# Mutations in a minibinder against a quercetin 2,3-dioxygenase cupin domain

The starting design was a 73-residue minibinder modelled against the C-terminal cupin domain-containing protein of the quercetin 2,3-dioxygenase family from Pseudomonadota.

Target sequence: MAPAWGTRQFPSGERAGVFVTLASGLAGDDDALPIRAEARVAAATLAAGQSADYEIAEGRRLYLVPASGRIEINGLAVDAGDGVAVRDETRLSIRAVENSEVVLVESL

Starting design: GPPIRVFKRAEAAAASDRIMRPYLRPKDPDDPIVVIVVDDDGNITITLTGEPPPPDEDERYGLAVHFLLRRRN

Modelled complex:
């Protein structure tokens, strides 16, 4: 039996317009790929002009990257490949300027 | 500092490592590194590995350990 190293693929088209938790070491995320860190990985696929919100648990931090496409996050323009560090926020409003794939990690 | 900070692509890998590593506190120091790859079609692969990605001066920890920039090579 091989060691318990894991991989999981998440095909495009399964997170249209909404953030879906893909991996998590936090309680309550039973459907996500379990990881051994106090963090959550989530992603959304947004069509141009589409918006999605992400709620951040109090006191947590977040790093977000638009892996493709240009977005606005709480009104700030962010280019593909840029990184966004977030603290002291409870909700992000993300609007895709062009078709975008957005990935984030939320942690303590 | 401001609650939302943007790091341009040239600095994003180093910023992601510096900012997120303290908060991704693995429960065990020997826990595998989480590697997240997003391809051009929006497919995402998450891999739990027991060793870091192969060293590359441009991509070492900020891209392969924490994020997320699409590296197909």

The binder paired with the target along two strand edges. Its first strand hydrogen-bonded to the backbone of target Gly83, Ala85 and Arg87, and its third to target Gly6, Arg8 and Phe10. Its helix lay across target Arg61, Tyr63 and Val105, while binder Lys8 formed salt bridges with target Asp79 and Asp82.

All structures and outcomes were computed, and none was measured experimentally. Each round mutated the best design up to that point, called the parent sequence.

## 1. Asp31 to Glu

Changing binder Asp31 to Glu left predicted affinity about the same, and the parent sequence was retained. Neither acid made a steady target contact from this loop, so the extra methylene apparently had little to offer.

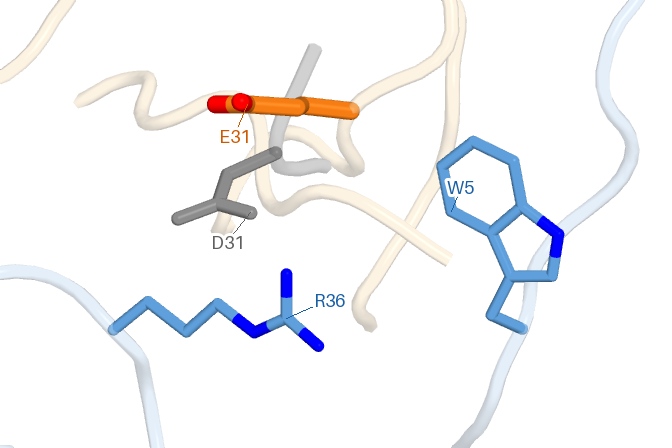
Asp31 to Glu near target Trp5 and Arg36, with the old side chain gray, the new one orange and target residues blue. Throughout, dashed lines are the polar contacts of just the one model drawn; the description keeps to bonds found in a majority of the models.

## 2. Phe67 to His

Mutating Phe67 to His increased predicted affinity, and this variant became the parent sequence. From the binder's fifth strand, Phe67 had packed against target Tyr63, Val65 and Val105, whereas the smaller, more polar histidine made no lasting contact. Some third-strand contacts also disappeared, so the contacts did not explain the gain.

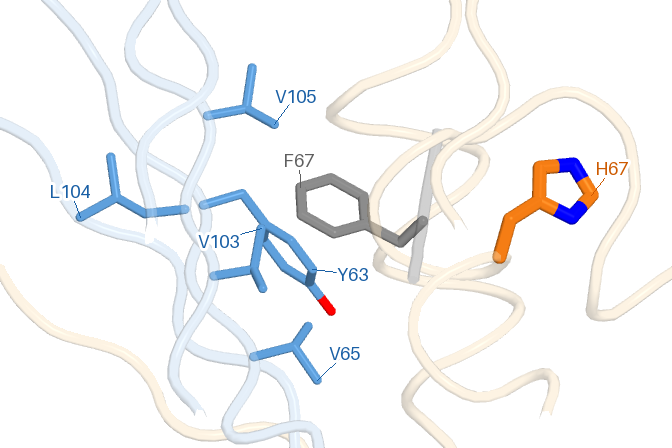
Phe67 to His with target Tyr63, Val65, Val103, Leu104 and Val105.

## 3. His66 to Tyr

With His66 changed to Tyr, predicted binding was essentially unaltered, and the mutation was dropped. Neither ring engaged the target from this fifth-strand position, although binder Thr45 regained its contact with target Gln9.

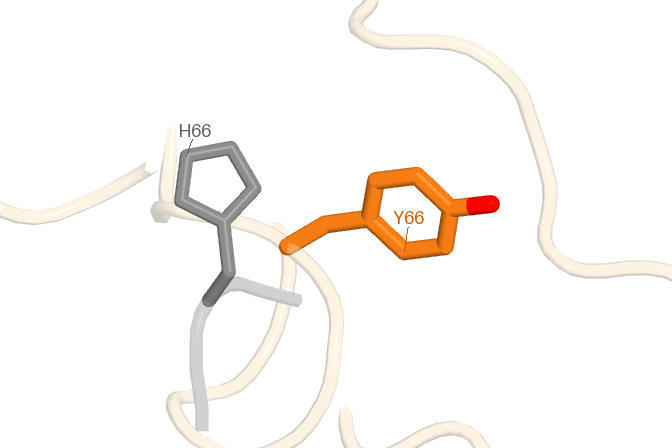
His66 to Tyr, with no target residue close enough to draw.

## 4. Ile19 to Leu

Ile19 to Leu made no appreciable difference to predicted affinity and was not kept. The helix residue had rested on target Tyr63, while leucine only grazed target Ala85. Binder Ala12 gained a hydrogen bond to that tyrosine as binder Gly1 lost one to target Arg87, so small changes may have cancelled.

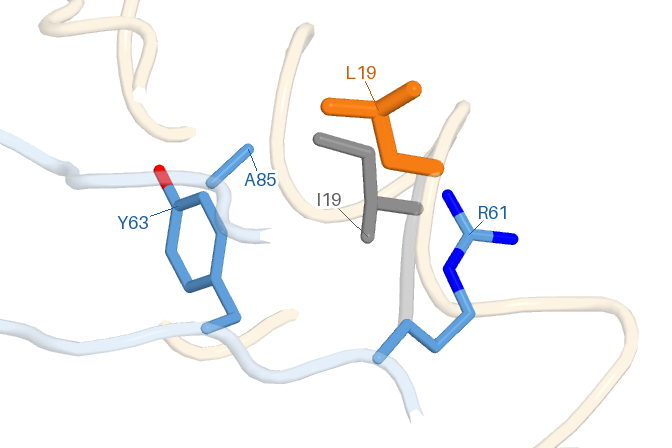
Ile19 to Leu with target Arg61, Tyr63 and Ala85.

## 5. Ile4 to Glu, Arg5 to Trp, Leu68 to Ile

Together, Ile4 to Glu, Arg5 to Trp and Leu68 to Ile were predicted to diminish binding, so the parent sequence stood. Ile4 had nestled among target Asn74, Leu76, Val86 and Glu89, a partly hydrophobic site that glutamate left vacant. Trp5 lost the backbone pairing with target Ala85, and Ile68 lost touch with target Val65. Loosening of the first strand was a plausible cause, though no mutation was isolated.

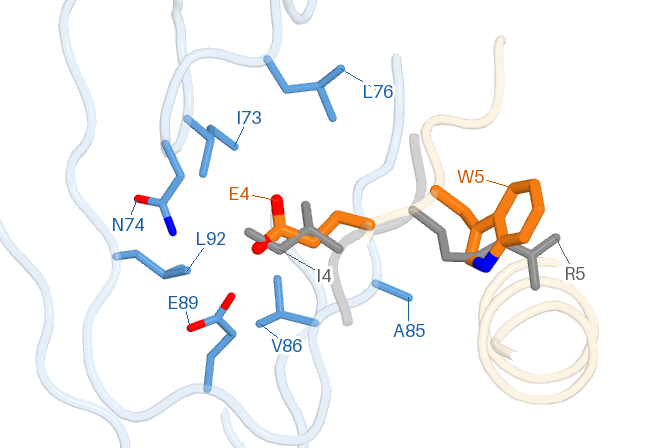
Ile4 to Glu and Arg5 to Trp with target residues including Leu76, Ala85 and Val86.

## 6. Ile4 to Arg, Ile46 to Met, Leu48 to Tyr

Combining Ile4 to Arg, Ile46 to Met and Leu48 to Tyr made the design far less likely to bind, by the model, and it was discarded. No reliable complex emerged. In the parent sequence, Ile46 had packed against target Phe10, Leu22 and Leu33, and Leu48 against target Ala4, Trp5 and Ile35. Altering both while placing a charge at position 4 may have disturbed both paired strands at once.

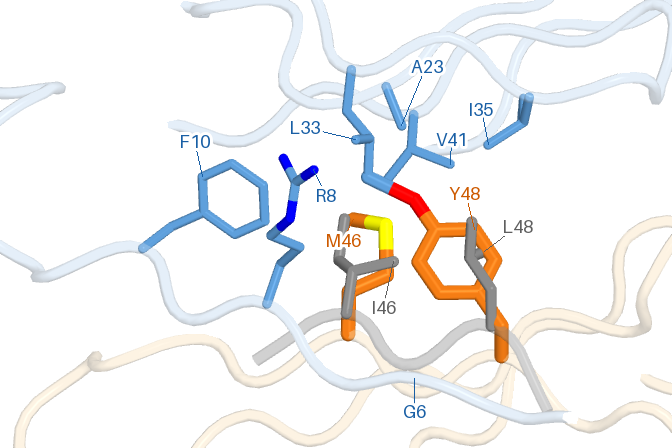
Ile46 to Met and Leu48 to Tyr with target residues including Phe10, Leu33 and Ile35.

## 7. Ile4 to Asn, Phe7 to Glu, Ser16 to Trp

Predicted affinity fell when Ile4 to Asn, Phe7 to Glu and Ser16 to Trp were introduced, and none was kept. The first strand slipped along its partner: binder residue 7 paired with target Ala85 instead of Gly83, and Asn4 left the isoleucine's site. Trp16 gained packing from the helix onto target Tyr63, Val65 and Val105, which apparently could not compensate.

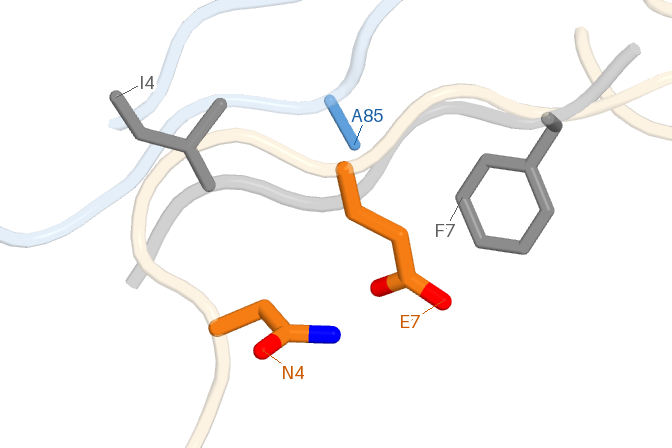
Ile4 to Asn and Phe7 to Glu near target Ala85, with the old binder laid onto the new pose.

## 8. Lys8 to His, Tyr23 to Trp, Leu48 to Phe

The variant carrying Lys8 to His, Tyr23 to Trp and Leu48 to Phe was predicted to bind more weakly and was set aside. His8 offered a hydrogen bond to target Asp82 in place of lysine's salt bridges to Asp79 and Asp82. Trp23 still touched target Ser107, and Phe48 kept its backbone pairing while packing on target Leu33 and Ile35. Either the lost charge or the added bulk could have been responsible.

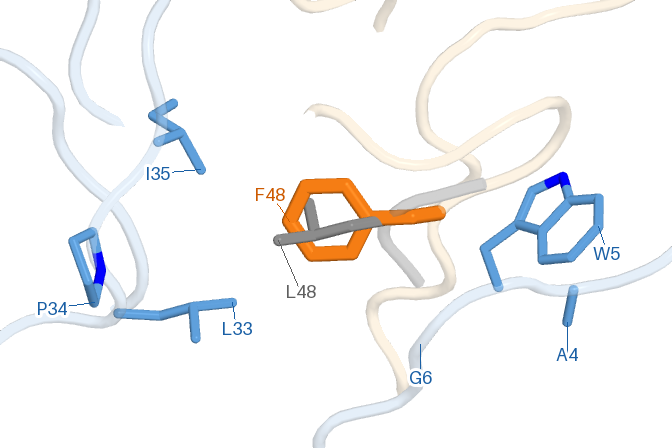
Leu48 to Phe with target residues including Trp5, Leu33 and Ile35.

## 9. Pro3 to Glu, Pro32 to Val, Leu69 to Gly

Pro3 to Glu, Pro32 to Val and Leu69 to Gly jointly decreased predicted affinity, leaving the parent sequence in place. Glu3 formed a salt bridge with target Arg87, but Val32 lost contact with target Pro3 and Trp5, and Gly69 with target Gly81. Removing loop prolines and putting glycine in a strand may also have made the binder more flexible.

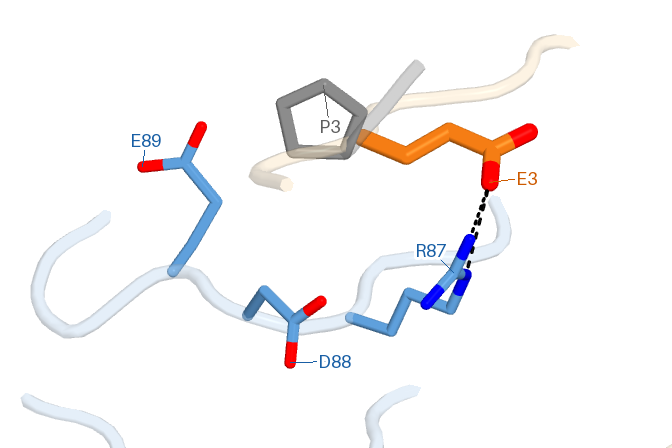
Pro3 to Glu with target Arg87, Asp88 and Glu89.

## 10. Ile36 to Lys

Replacing Ile36 with Lys lowered predicted affinity, and the isoleucine was retained. It had packed from the second strand onto target Val41, a nonpolar surface that lysine did not engage and probably suited poorly. Neighbouring binder residues Val34 and Val38 also lost their packing, and binder Asp39 came close to the like-charged target Glu101.

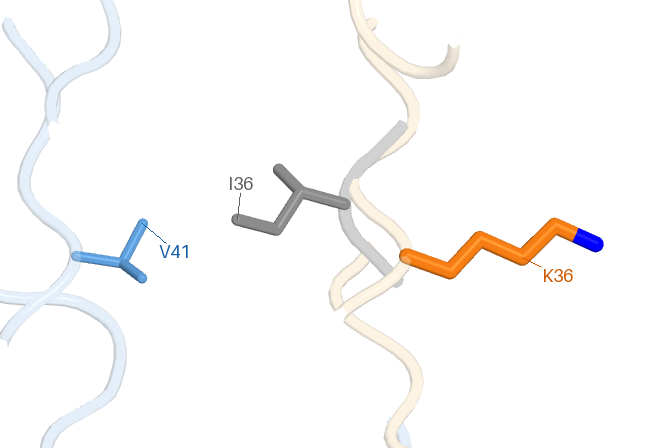
Ile36 to Lys with target Val41.

## 11. Asp41 to Ser

Asp41 to Ser was predicted to be about neutral and was not adopted. This loop position hydrogen-bonded to target Ser12 through its backbone, which serine could do as readily as aspartate.

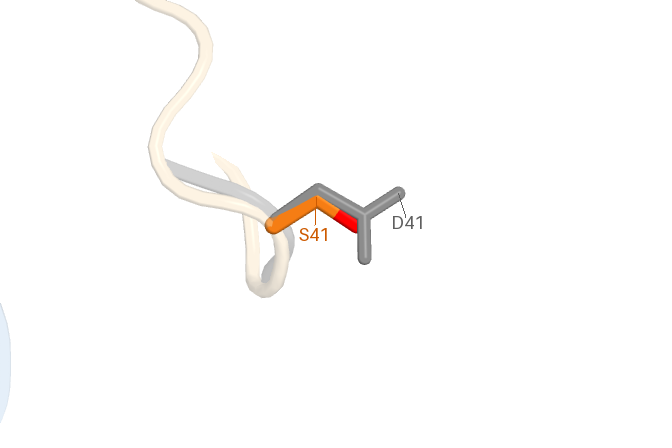
Asp41 to Ser, with no target residue near enough to show.

## 12. Leu48 to Val, Val65 to Gly, Leu69 to Ile

Predicted affinity rose sharply with Leu48 to Val, Val65 to Gly and Leu69 to Ile, and all three entered the parent sequence. Val48 preserved the pairing with target Gly6 and packed on target Trp5 and Leu33, giving up Ala4 and Ile35. Binder Gly65 and Ile69 lost their predecessors' contacts with target Val65 and Gly81, respectively. In the helix, Ala12 gained contacts with target Tyr63 and Asp82, and Ile19 moved onto target Ala85.

Beta-branched side chains favor strands, and glycine can relax a loop, so the binder may have settled into a better fit. The individual contributions were not separated.

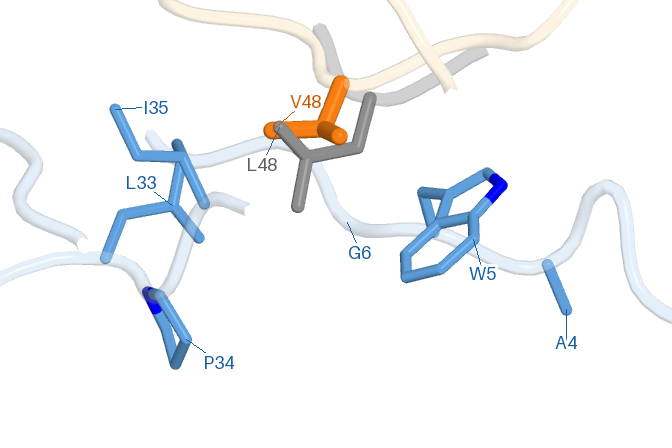
Leu48 to Val with target residues including Trp5, Gly6, Leu33 and Ile35.

## 13. Arg5 to Glu

Reversing the charge with Arg5 to Glu had little effect on predicted affinity, and arginine was kept. Both residues paired with target Ala85 through the backbone, suggesting that the side chain's charge mattered little.

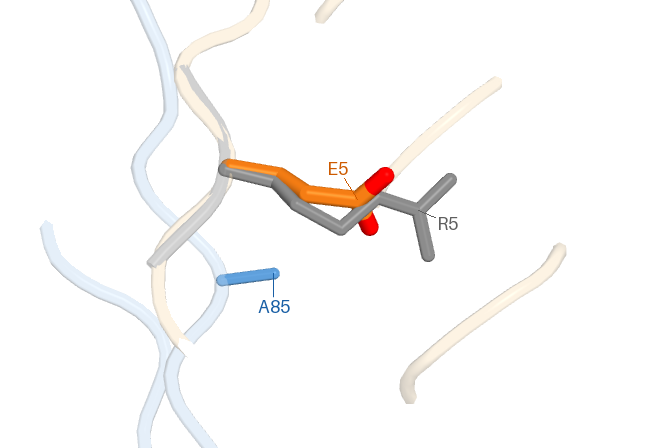
Arg5 to Glu with target Ala85.

## 14. Ile4 to Met

Ile4 to Met was predicted to bind about as tightly as the parent sequence, which was retained. Methionine kept target Asn74 and Val86, left Glu89, and reached Ile73, Leu76 and Val84. Unlike the polar replacements, it occupied the site, consistent with a preference for a hydrophobic residue, but its wider reach brought no evident benefit.

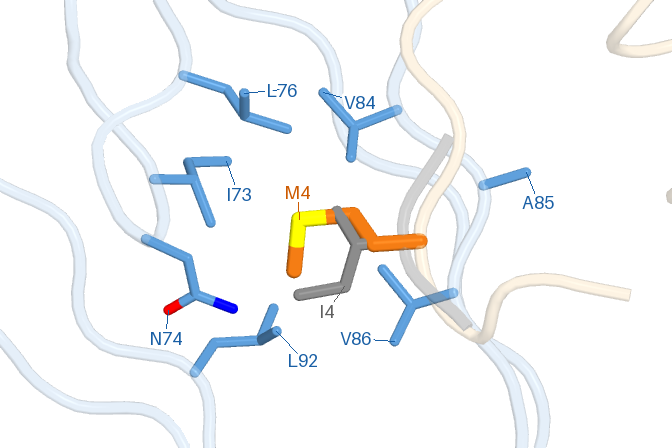
Ile4 to Met with target residues including Ile73, Leu76, Val84 and Val86.

## 15. Thr49 to Ile

Mutating Thr49 to Ile greatly decreased predicted affinity, so threonine stayed. In the third strand, it had only brushed target Trp5, whereas isoleucine packed against target Ala2. Meanwhile, binder Ala12, Ile19 and Met20 lost packing on target Asp82, Ala85 and Arg61, respectively. The local gain may have come at the cost of the helix's fit.

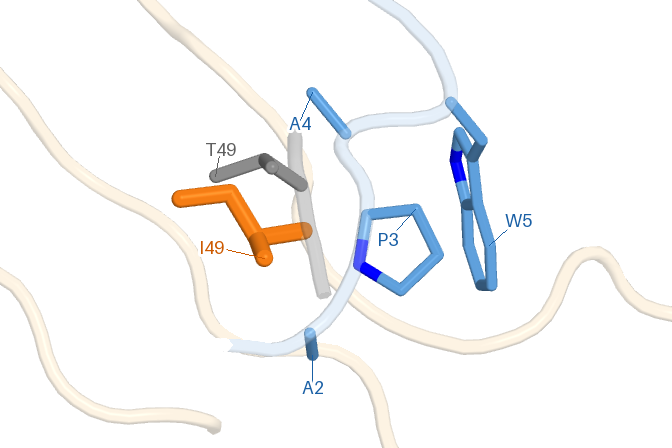
Thr49 to Ile with target Ala2, Pro3, Ala4 and Trp5.

## 16. Val48 to Leu, Glu51 to Lys, Ile69 to Leu

Val48 to Leu, Glu51 to Lys and Ile69 to Leu together weakened predicted binding and were not carried forward. Leu48 regained target Ile35, but binder Ile46 and Thr47 lost contacts with target Thr7. Positions 51 and 69 had no steady target contact before or after. The result fitted a preference for Val48 or Ile69, although Lys51 could also have contributed.

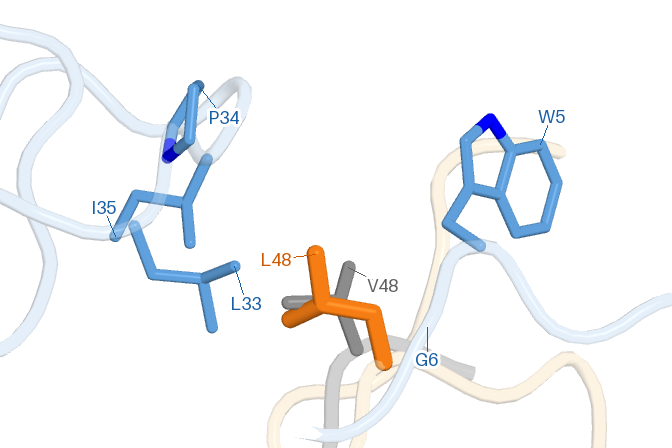
Val48 to Leu with target residues including Trp5, Leu33 and Ile35.

## 17. Phe7 to Asp

With Phe7 changed to Asp, the design was predicted to bind much more weakly, and the parent sequence was kept. Aspartate maintained the backbone pairing with target Gly83 and added a hydrogen bond to target Tyr63. However, binder Met20 lost its packing on that tyrosine, and binder Ala12 its packing on target Asp82. A partly buried negative charge was probably costly here, which would also fit the Glu7 variant of round 7.

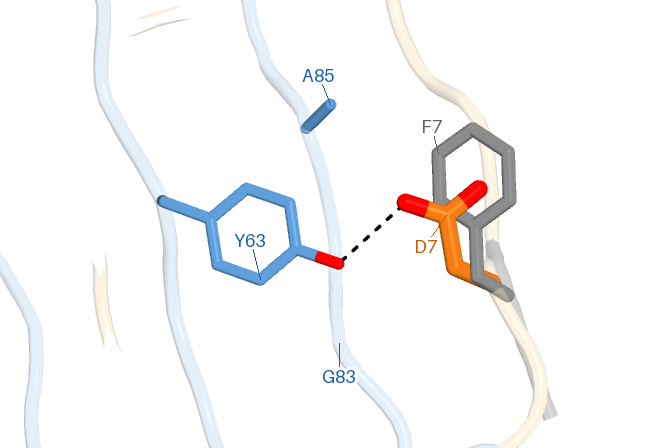
Phe7 to Asp with target Tyr63, Gly83 and Ala85.

## 18. Ile4 to Met, Leu24 to Ile, Ile46 to Pro

Predicted affinity fell steeply with Ile4 to Met, Leu24 to Ile and Ile46 to Pro, and the variant was dropped. The model found no dependable binding arrangement. Met4 had been tolerated alone, which pointed to the other mutations. Leu24 had touched target Val105, while Ile46 had paired with target Arg8 and packed on Phe10, Leu22, Ala23 and Leu33. Proline lacks the amide hydrogen used in strand pairing, making it the likelier cause.

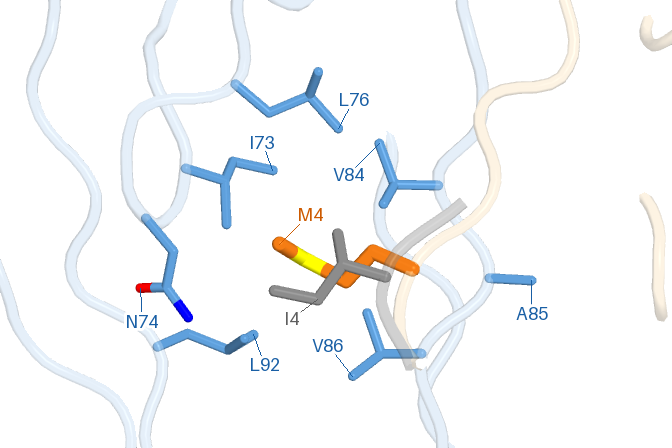
Ile4 to Met with target residues including Asn74, Leu76 and Val86.

## What the predictions favored

The best design came from round 12 and carried Leu48 to Val, Val65 to Gly, Phe67 to His and Leu69 to Ile. It was predicted to bind far more tightly than the starting design, with a confidently modelled interface.

Final design: GPPIRVFKRAEAAAASDRIMRPYLRPKDPDDPIVVIVVDDDGNITITVTGEPPPPDEDERYGLAGHHLIRRRN

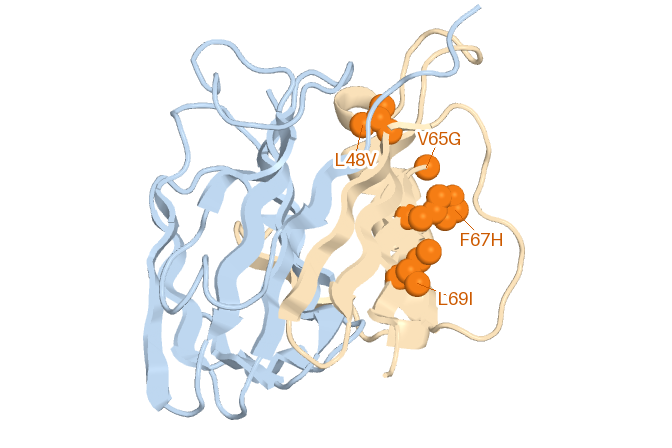
The final complex, with the target pale blue, the binder pale orange and side chains differing from the start as orange spheres.

The predictions favored intact backbone pairing along the binder's first and third strands, supported by hydrophobic side chains. These included Ile or Met at position 4 beside target Val86, Ile36 on target Val41, and Ile44 and Ile46 against target Phe10 and Leu22. Phe7 and Thr49 were each preferred to their isolated replacements, and His67 to phenylalanine. Evidence for compact Val48, Gly65, Ile69 and a positive Lys8 facing target Asp79 and Asp82 came only from combined mutations.

The helix appeared to need close seating on target Tyr63, Asp82 and Ala85, whereas binder positions 5, 31, 41 and 66 tolerated the single changes tried. The predictions disfavored an acid at position 7, lysine at 36 and isoleucine at 49 and, less certainly, polar residues at 4, aromatic rings at 48 and proline at 46.